# Reading an antibody interface with a CBM-cenC domain-containing protein

The target is a CBM-cenC domain-containing protein from Flammeovirga yaeyamensis.

Target sequence: MGDWETTGKVKLMTKKGSFDGQNHIKLSPNSEATISKTIKLKPNTTYILSAYARLPNSDGKTIYENGWLGVKNYGAGQQPIIKYFKNDWYRQSILFTTGSNANKTLVYFTNKWKKHEVRVDHFELIESPSLKDSSI

Starting Fv, numbered sequentially along each chain: VH: EVQLVESGGGLVQPGGSLRLSCAASGFTVSLQIIHWVRQAPGKGLEWVASIFAYFGETSYADSVKGRFTISADTSKNTAYLQMNSLRAEDTAVYYCARINLSLGGQGFDYWGQGTLVTVSS VL: DIQMTQSPSSLSASVGDRVTITCRASQSIGSNLAWYQQKPGKAPKLLIYSASTLLSGVPSRFSGSRSGTDFTLTISSLQPEDFATYYCQQSYNSPINGGTFGQGTKVEIK

Folding the sequences together gives this model.
């Protein structure tokens, strides 16, 4: 977990049940357990936020109480969220473009399930060229 | 301005091959997920394939697995759909579309104008 | 596979009418549903994502709602430019899988 911040019950899990046989993060139910990190990002720059997640108790069909990967405070009004709902590890990604002030960009993962845990691993944040430059 | 422009459609015999191109401008193709969606004449929409080139990830509809291959050339900012072993039921207008990762991967926010593929003897 | 059953297959209405179109999913998909408008000879245009969120620039007369596995697109006051075919799309396995579309609803202006 390193310099990640947590709210609710969050636990570092050893290799058993991890995506890559290494450690992963378990987010307990019914507290909106969250792991987050505040990052200084470049302004007017496009990034991809990516993570693997798994819902061990999911039947793959119930998707309204699930795991949320999100980003906010990147200098634009939108707060994109992507949801995880499968009982198998898989990647999801968010693309976002920072505004003029992205000094305290917040990336996070929250367990929205009341009854069951969510597991998350392999966070990546990838800088890409700004699409603004390609339009001029 | 985001644009997608398809090309490469035409008339082909059953068992033949075509390669469709989706040239993109206003965004970087490898950092988005590009989809192909087709529409047979007078019919509804059918998803065909997708690529997220940065991560090397592809997905295919069951109806085209083993016959179609989606790819991308980052240097040309272009995605491709290689269609082999074509059948009459593959006759359709083929659209390329961009998934909106800025909305959390929900909905195709930009579409090309489509290219017609006709598979006929 | 998740089937999307769209109804009606067609309808006729007058300018100013309230129009509703429904889609039913064969299983729970949460709010992972999009609505598209397609005019003859044109590519589809995204109207609504996440069942009820209106895409920026889409007229406010369009709205979407969900009740369980039933989803509704409503046009509160039909305009001449709204004659088109409308499609729902389940986005359950988005963004990698493009999901499945309903068969479409053709809206004809009287």
């Amino acid at each position: 977990m390193g310099d990640w911040e947590t709210t609710g019950k969050v636990k570092l899990m050893t290799k058993k049940g991890s995506f890559d046989g290494q450690n992963h993060i378990k987010l307990s139910p019914n507290s909106e357990a969250t792991i987050s990190k505040t990052i200084k990002l470049k302004p007017n720059t496009t990034y991809i936020l990516s993570a693997y997640a798994r819902l061990p108790n999911s039947d793959g069909k119930t998707i309204y109480e699930n795991g949320w990967l999100g980003v906010k405070n990147y200098g634009a009004g939108q707060q994109p969220i992507i949801k995880y709902f499968k009982n198998d590890w898989y990647r999801q990604s968010i693309l976002f473009t920072t505004g003029s002030n992205a000094n305290k960009t917040l990336v996070y993962f929250t367990n929205k399930w009341k009854k069951h845990e969510v597991r998350v691993d392999h966070f990546e944040l990838i800088e890409s060229p700004s699409l603004k430059d390609s339009s001029i | 301005e985001v644009q997608l422009v398809e090309s490469g459609g035409g008339l082909v015999q059953p068992g033949g091959s075509l390669r469709l191109s989706c040239a993109a401008s206003g965004f970087t193709v490898s950092l988005q997920i590009i989809h192909w969606v087709r529409q047979a004449p007078g019919k509804g929409l059918e998803w065909v394939a997708s690529i997220f080139a940065y991560f090397g990830e592809t997905s295919y509809a069951d109806s085209v697995k083993g016959r179609f291959t989606i790819s991308a050339d980052t240097s040309k900012n272009t995605a491709y759909l290689q269609m082999n072993s074509l059948r009459a039921e593959d006759t359709a207008v083929y659209y390329c579309a961009r998934i909106n990762l800025s909305l959390g991967g929900q909905g195709f926010d930009y579409w090309g104008q489509g290219t017609l593929v006709t598979v006929s003897s | 596979d998740i089937q999307m059953t769209q109804s009606p297959s067609s309808l006729s209405a007058s300018v100013g009418d309230r129009v509703t179109i429904t889609c039913r999913a064969s299983q729970s998909i949460g709010s992972n549903l999009a609505w598209y408008q397609q005019k003859p000879g044109k590519a589809p245009k995204l109207l609504i994502y996440s069942a009820s969120t209106l895409l920026s620039g889409v007229p406010s007369r369009f709205s979407g709602s969900r009740s369980g596995t039933d989803f509704t697109l409503t046009i509160s006051s039909l305009q001449p430019e709204d004659f088109a075919t409308y499609y729902c799309q389940q986005s359950y396995n988005s963004p990698i899988n493009g999901g499945t579309f309903g068969q479409g609803t053709k809206v004809e202006i009287k």

All structures and outcomes here are model predictions, and none has been checked by experiment.

## CDR-H2 and the neighboring VH loops

Round 1 makes VH G26L+L31W+F55N in the starting design, our first template. G26 grazes target L131 and S134, L31 rests against target I48, S128 and P129, and F55 covers target S50, R91 and I126. The modeling suggests that this set loosens binding. No reliable pose emerges, so there are no new contacts to read. Tryptophan may crowd the leucine's site, or asparagine may cover too little of the ring's, but the effects can't be separated.

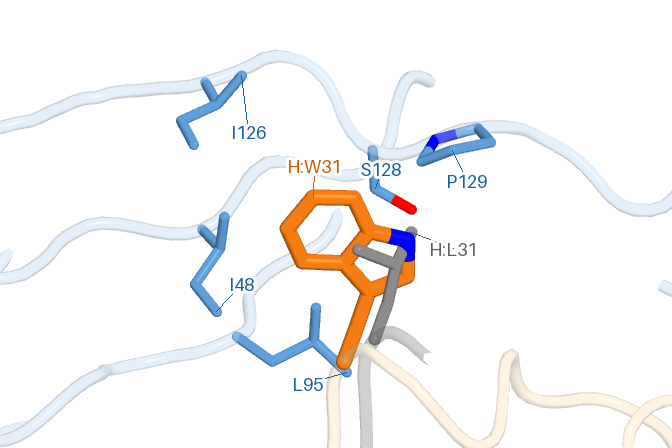
VH L31W beside target I48, L95, I126, S128 and P129, with the old side chain gray, the new one orange and target residues blue. The close-ups each come from a single predicted structure, whose polar contacts are dashed; a bond that most other predictions lack is treated as absent in the text.

Round 2 pairs VH F55V with VL N32D, changing the ring over target S50, R91 and I126 and an asparagine that brushes target I63. The predicted effect on binding is negative. The Fv again can't be placed with confidence. Valine is hydrophobic but may lack the reach of phenylalanine, and the new charge near I63 could also cost something.

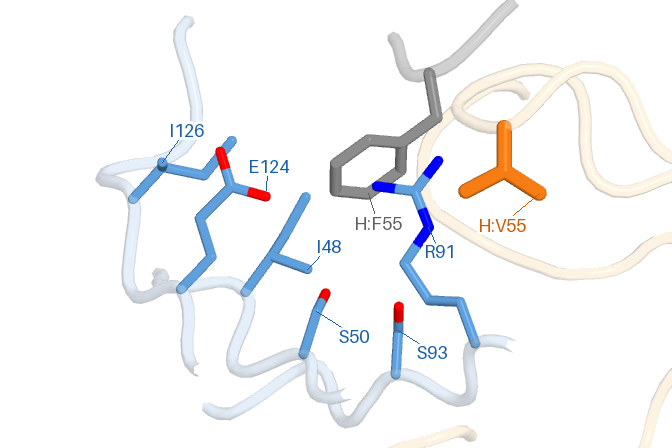
VH F55V with target I48, S50, R91, S93, E124 and I126.

Round 3 is a single substitution, VH E57G, at a glutamate that forms a salt bridge with target R91. Quick read of the prediction: it seems to hurt binding. The resulting geometry is uncertain, but glycine has no side chain to offer R91 and may also make CDR-H2 floppier.

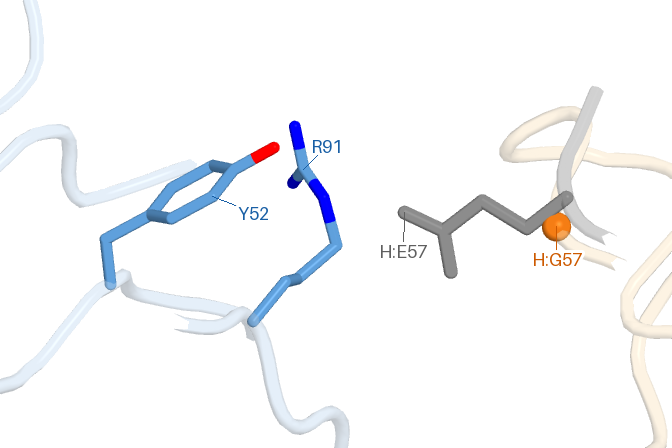
VH E57G near target Y52 and R91.

Round 4 tries VH L101I+S102F in CDR-H3, where L101 leans on target L95 and S102 hydrogen bonds to that residue's backbone. What the pair does, basically, is reduce predicted binding. There is no trustworthy pose to inspect. Phenylalanine can't replace the serine's hydroxyl, and beta-branched isoleucine may fit differently, so either could contribute.

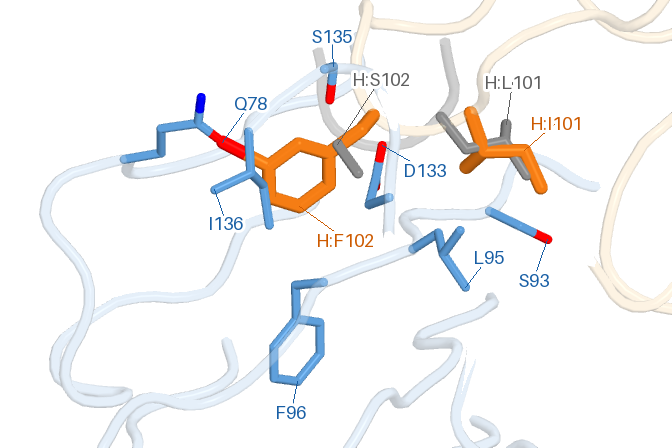
VH L101I+S102F with target residues including Q78, S93, L95 and F96.

Round 5 evaluates VH F52Y+F55S. F52 sits against target I48 and S93, and F55 against target S50, R91 and I126. The result is predicted to be a looser binder than the template, which is still the starting design. Its placement is unresolved. Serine probably leaves the F55 patch uncovered, and the tyrosine hydroxyl may be awkward to bury.

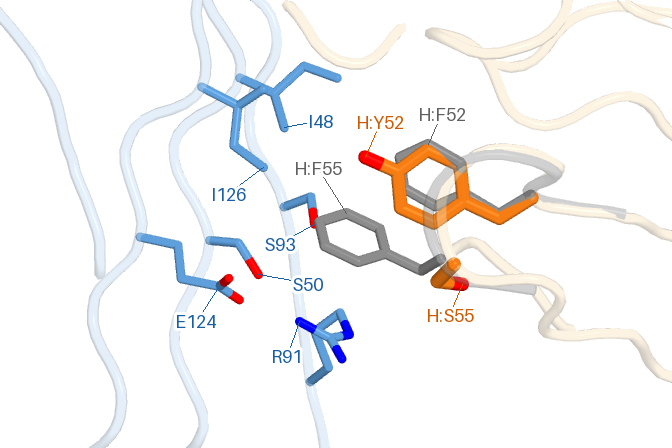
VH F52Y+F55S laid onto the earlier design's pose, with target I48, S50, R91, S93, E124 and I126.

## The VL loops and VH position 57

Round 6 combines VH E57Q with VL N97E. E57 has its salt bridge to target R91, while N97 in CDR-L3 has no consistent partner. Given both substitutions, the Fv is expected to bind better, and it becomes the template.

VH Q57 still lies against R91, and VL E97 forms a salt bridge with target K86. VL N93 gains a backbone hydrogen bond to target Q92, and target I48 switches from VH F52 to VH F55. Glutamine plausibly preserves contact that glycine couldn't while the new charge pair adds an anchor, though neither substitution is tested alone.

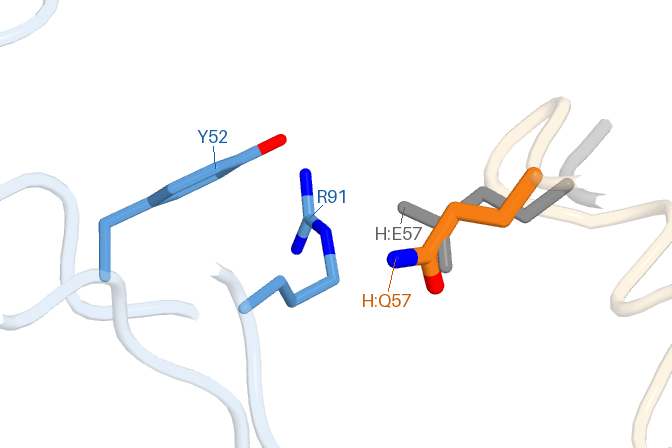
VH E57Q near target Y52 and R91.

Round 7 makes VL P95N, at a proline resting on target I82. The modeled complex suggests that it tightens binding, so it is carried forward. N95 keeps the I82 contact and hydrogen bonds to the backbone of target S93, which proline's side chain cannot do. That bond is the likely reason, perhaps helped by better seating overall: VH F52 regains target I48, VH Q57 bonds to the backbone of target R91, and VL I2 meets target I63.

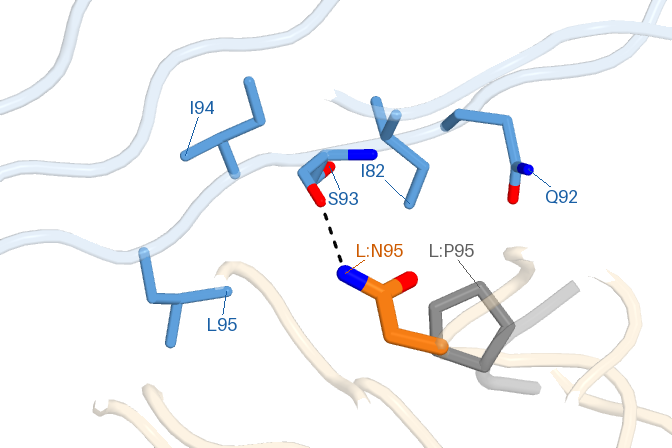
VL P95N with target I82, Q92, S93, I94 and L95.

Round 8 is VL I29A, shortening a CDR-L1 side chain that sits against target I63. The computed effect on binding is about neutral, and the template stays. A29 only skims I63, and VL N95 loses its packing against target I82. The isoleucine's extra bulk apparently contributes little.

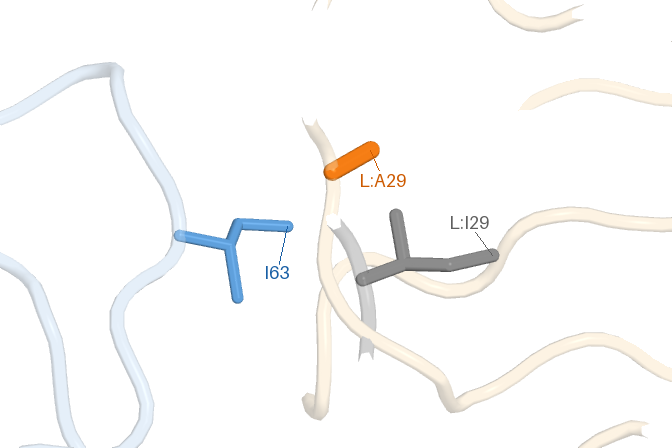
VL I29A next to target I63.

Round 9 tries VL S31N+I96L, at residues in glancing contact with target E65 and Q92, respectively. Quick pass on the model: this seems binding-neutral, and it isn't kept. N31 makes a backbone hydrogen bond with E65, while L96 has no stable contact. The bond from VH Q57 to target R91 goes, as does the contact between VL I2 and target I63, so gains and losses may cancel.

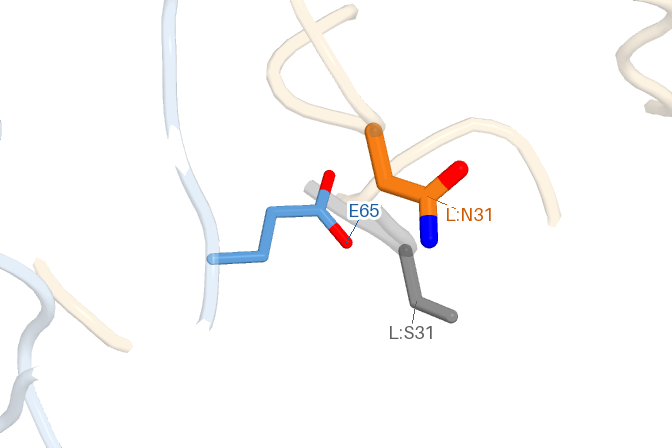
VL S31N next to target E65.

## Around CDR-H2 and CDR-L3

Round 10 makes VH F27T+F55N. F27 just reaches target L131, and F55 spans target S50, R91 and I126. What this does is sharply reduce predicted binding. No dependable pose remains. Every variant that replaces F55 fares worse, which suggests the patch wants a broad ring, though each carries other substitutions. Here, losing F27 might also disturb the fold of CDR-H1.

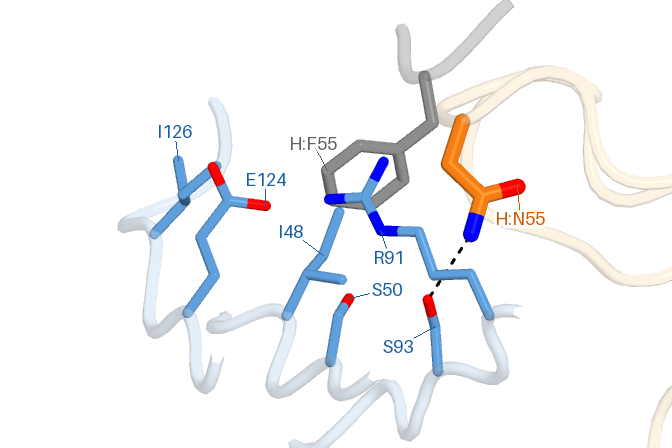
VH F55N with target I48, S50, R91, S93, E124 and I126.

Round 11 evaluates VL Y49F+S94T+N95L. Framework Y49 brushes target Q78, S94 hydrogen bonds to target Q92, and N95 touches target I82 while bonding to the backbone of target S93. The result is a far looser binder than the template in the model.

F49 has no lasting contact, T94 meets Q92 without the hydrogen bond, and the new leucine only grazes its target neighbors. VL I2 and Y92 also let go of target I63 and F85, respectively. My inference is that CDR-L3 relies on well-placed polar groups, and extra hydrophobic surface doesn't make up for them.

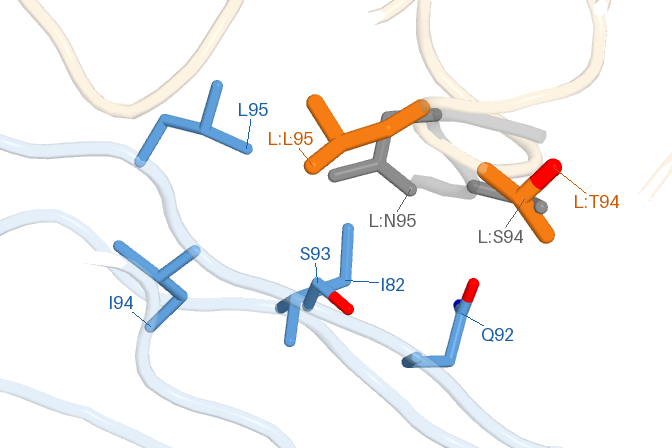
VL S94T+N95L with target I82, Q92, S93, I94 and L95.

Round 12 is VL S28G+E97G. S28 lightly touches target I63, and E97 pairs with target K86. Given these two glycines, the Fv is predicted to bind worse. G28 keeps the light contact, but the salt bridge disappears and the pose shifts, taking VH F52 off target I48 and VH Q57 off target R91. The charge pair may help orient the whole Fv, although added loop flexibility could matter too.

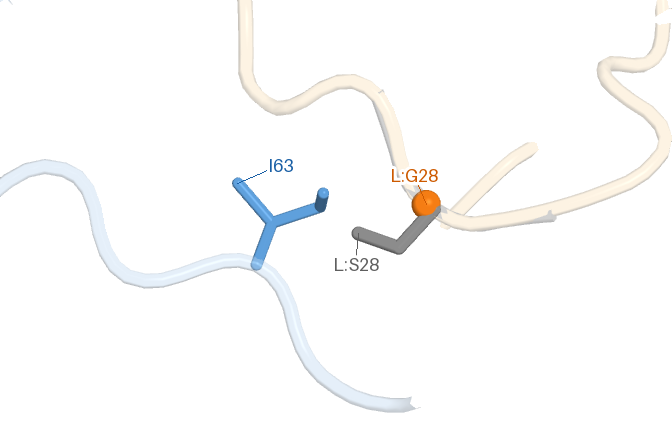
VL S28G next to target I63, with the old binder laid onto the new pose.

Round 13 combines VH Y54F+S102T with VL E97V. In the template, Y54 rests on target I126, S102 only skims target Q78, and E97 bridges to target K86. The modeled complex suggests that the combination loosens binding, so the round 7 template stands.

F54 touches target I48 and I126, T102 grazes target P80 and L95, and V97 finds no partner. The pose moves, making some new contacts but separating VH Q57 from target R91. As in round 12, loss of the K86 salt bridge is a plausible cause that isn't isolated.

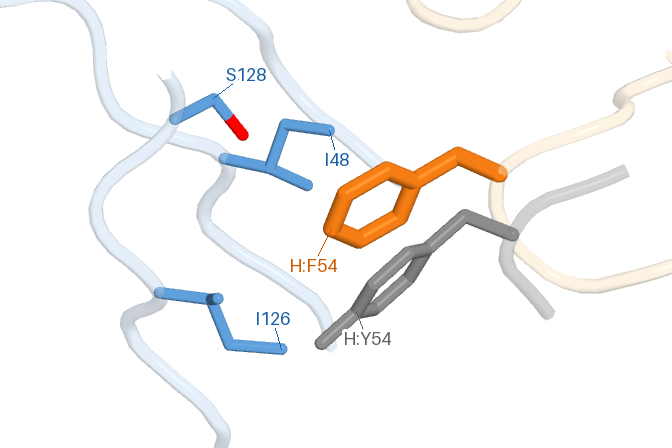
VH Y54F with target I48, I126 and S128.

## CDR-H1 and the rim of the interface

Round 14 makes VH T28I together with VL I29A+S31N. T28 just reaches target L131, I29 lies against target I63, and S31 brushes target E65. The predicted effect on binding is positive, and all three enter the template.

VH I28 settles against target P129 and L131, VL A29 keeps contact with I63, and VL N31 has no steady partner. A larger nonpolar side chain should suit that proline and leucine surface. This reading fits the neutral outcomes of rounds 8 and 9, but without T28I alone, the gain belongs to the combination.

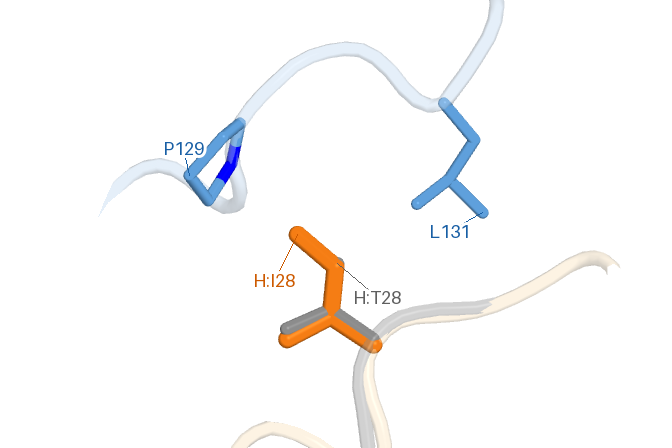
VH T28I with target P129 and L131.

Round 15 tries VH I99T+Q106I in CDR-H3. I99 has no consistent target contact, and Q106 grazes target I82. Quick look at the prediction: the pair seems to hurt binding, and it is dropped. Neither new residue engages the target. VH S102 regains its bond to the backbone of target L95, but VH F52 loses target I48 and VL N93 loses target K83. The cost is probably indirect, perhaps through loop shape.

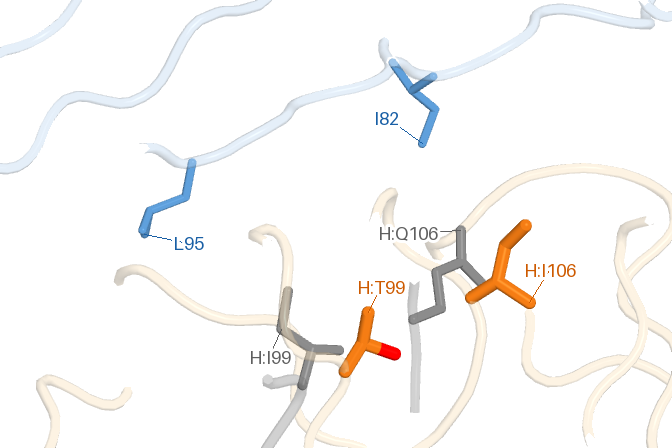
VH I99T+Q106I with target I82 and L95.

Round 16 combines VH F27V with VL L55F+S91T. F27 skims target L131, and neither VL residue has a stable contact. What the set does, basically, is lower the expected binding, so the template stays. Contacts at the substituted positions are unchanged and don't explain this. Elsewhere, VH F55 loses target I48 and I126, and VL G30 loses its backbone hydrogen bond to target E65, hinting at altered support for the loops.

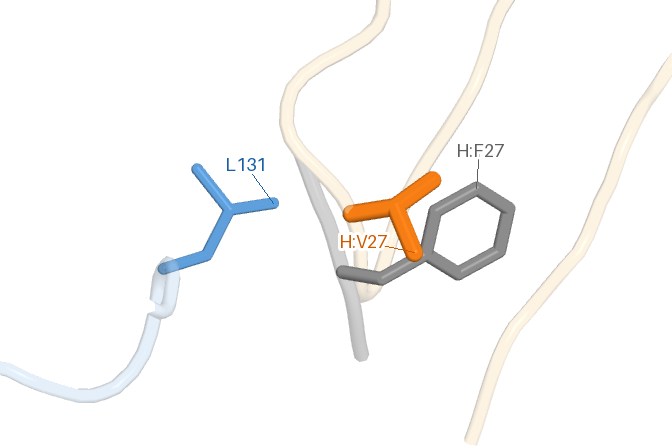
VH F27V next to target L131.

## The interface as a whole

The best design is the round 14 template, carrying VH T28I+E57Q and VL I29A+S31N+P95N+N97E. It is predicted to bind far better than the start, with moderate confidence in the modeled interface.

Final sequence: VH: EVQLVESGGGLVQPGGSLRLSCAASGFIVSLQIIHWVRQAPGKGLEWVASIFAYFGQTSYADSVKGRFTISADTSKNTAYLQMNSLRAEDTAVYYCARINLSLGGQGFDYWGQGTLVTVSS VL: DIQMTQSPSSLSASVGDRVTITCRASQSAGNNLAWYQQKPGKAPKLLIYSASTLLSGVPSRFSGSRSGTDFTLTISSLQPEDFATYYCQQSYNSNIEGGTFGQGTKVEIK

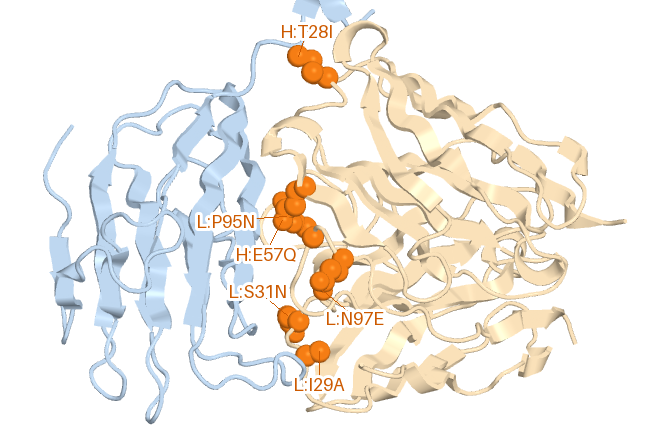
The final complex, with the target pale blue, the binder pale orange and side chains that differ from the start as orange spheres.

On VH, the predictions favor hydrophobic coverage. Aromatic F52, Y54 and F55 cover the patch around target I48 and I126, aliphatic I28 and L31 sit around target P129, and L101 meets target L95. VH position 57 appears to need a side chain that reaches target R91, and it need not be charged.

On VL, they favor specific polar contacts in CDR-L3: asparagine at 95 for the backbone of target S93, and glutamate at 97 for target K86. Beside these, VL Y92 covers target I63 and F85, while VL positions 29 and 31 tolerate the substitutions tried.

The predictions argue against shrinking VH F55, putting glycine at VH 57, or stripping the polar groups from VL N95 and E97, though only the glycine is tested alone. They also suggest caution with VH F27 and CDR-H3, where residues with little target contact may still hold the binding loops in place.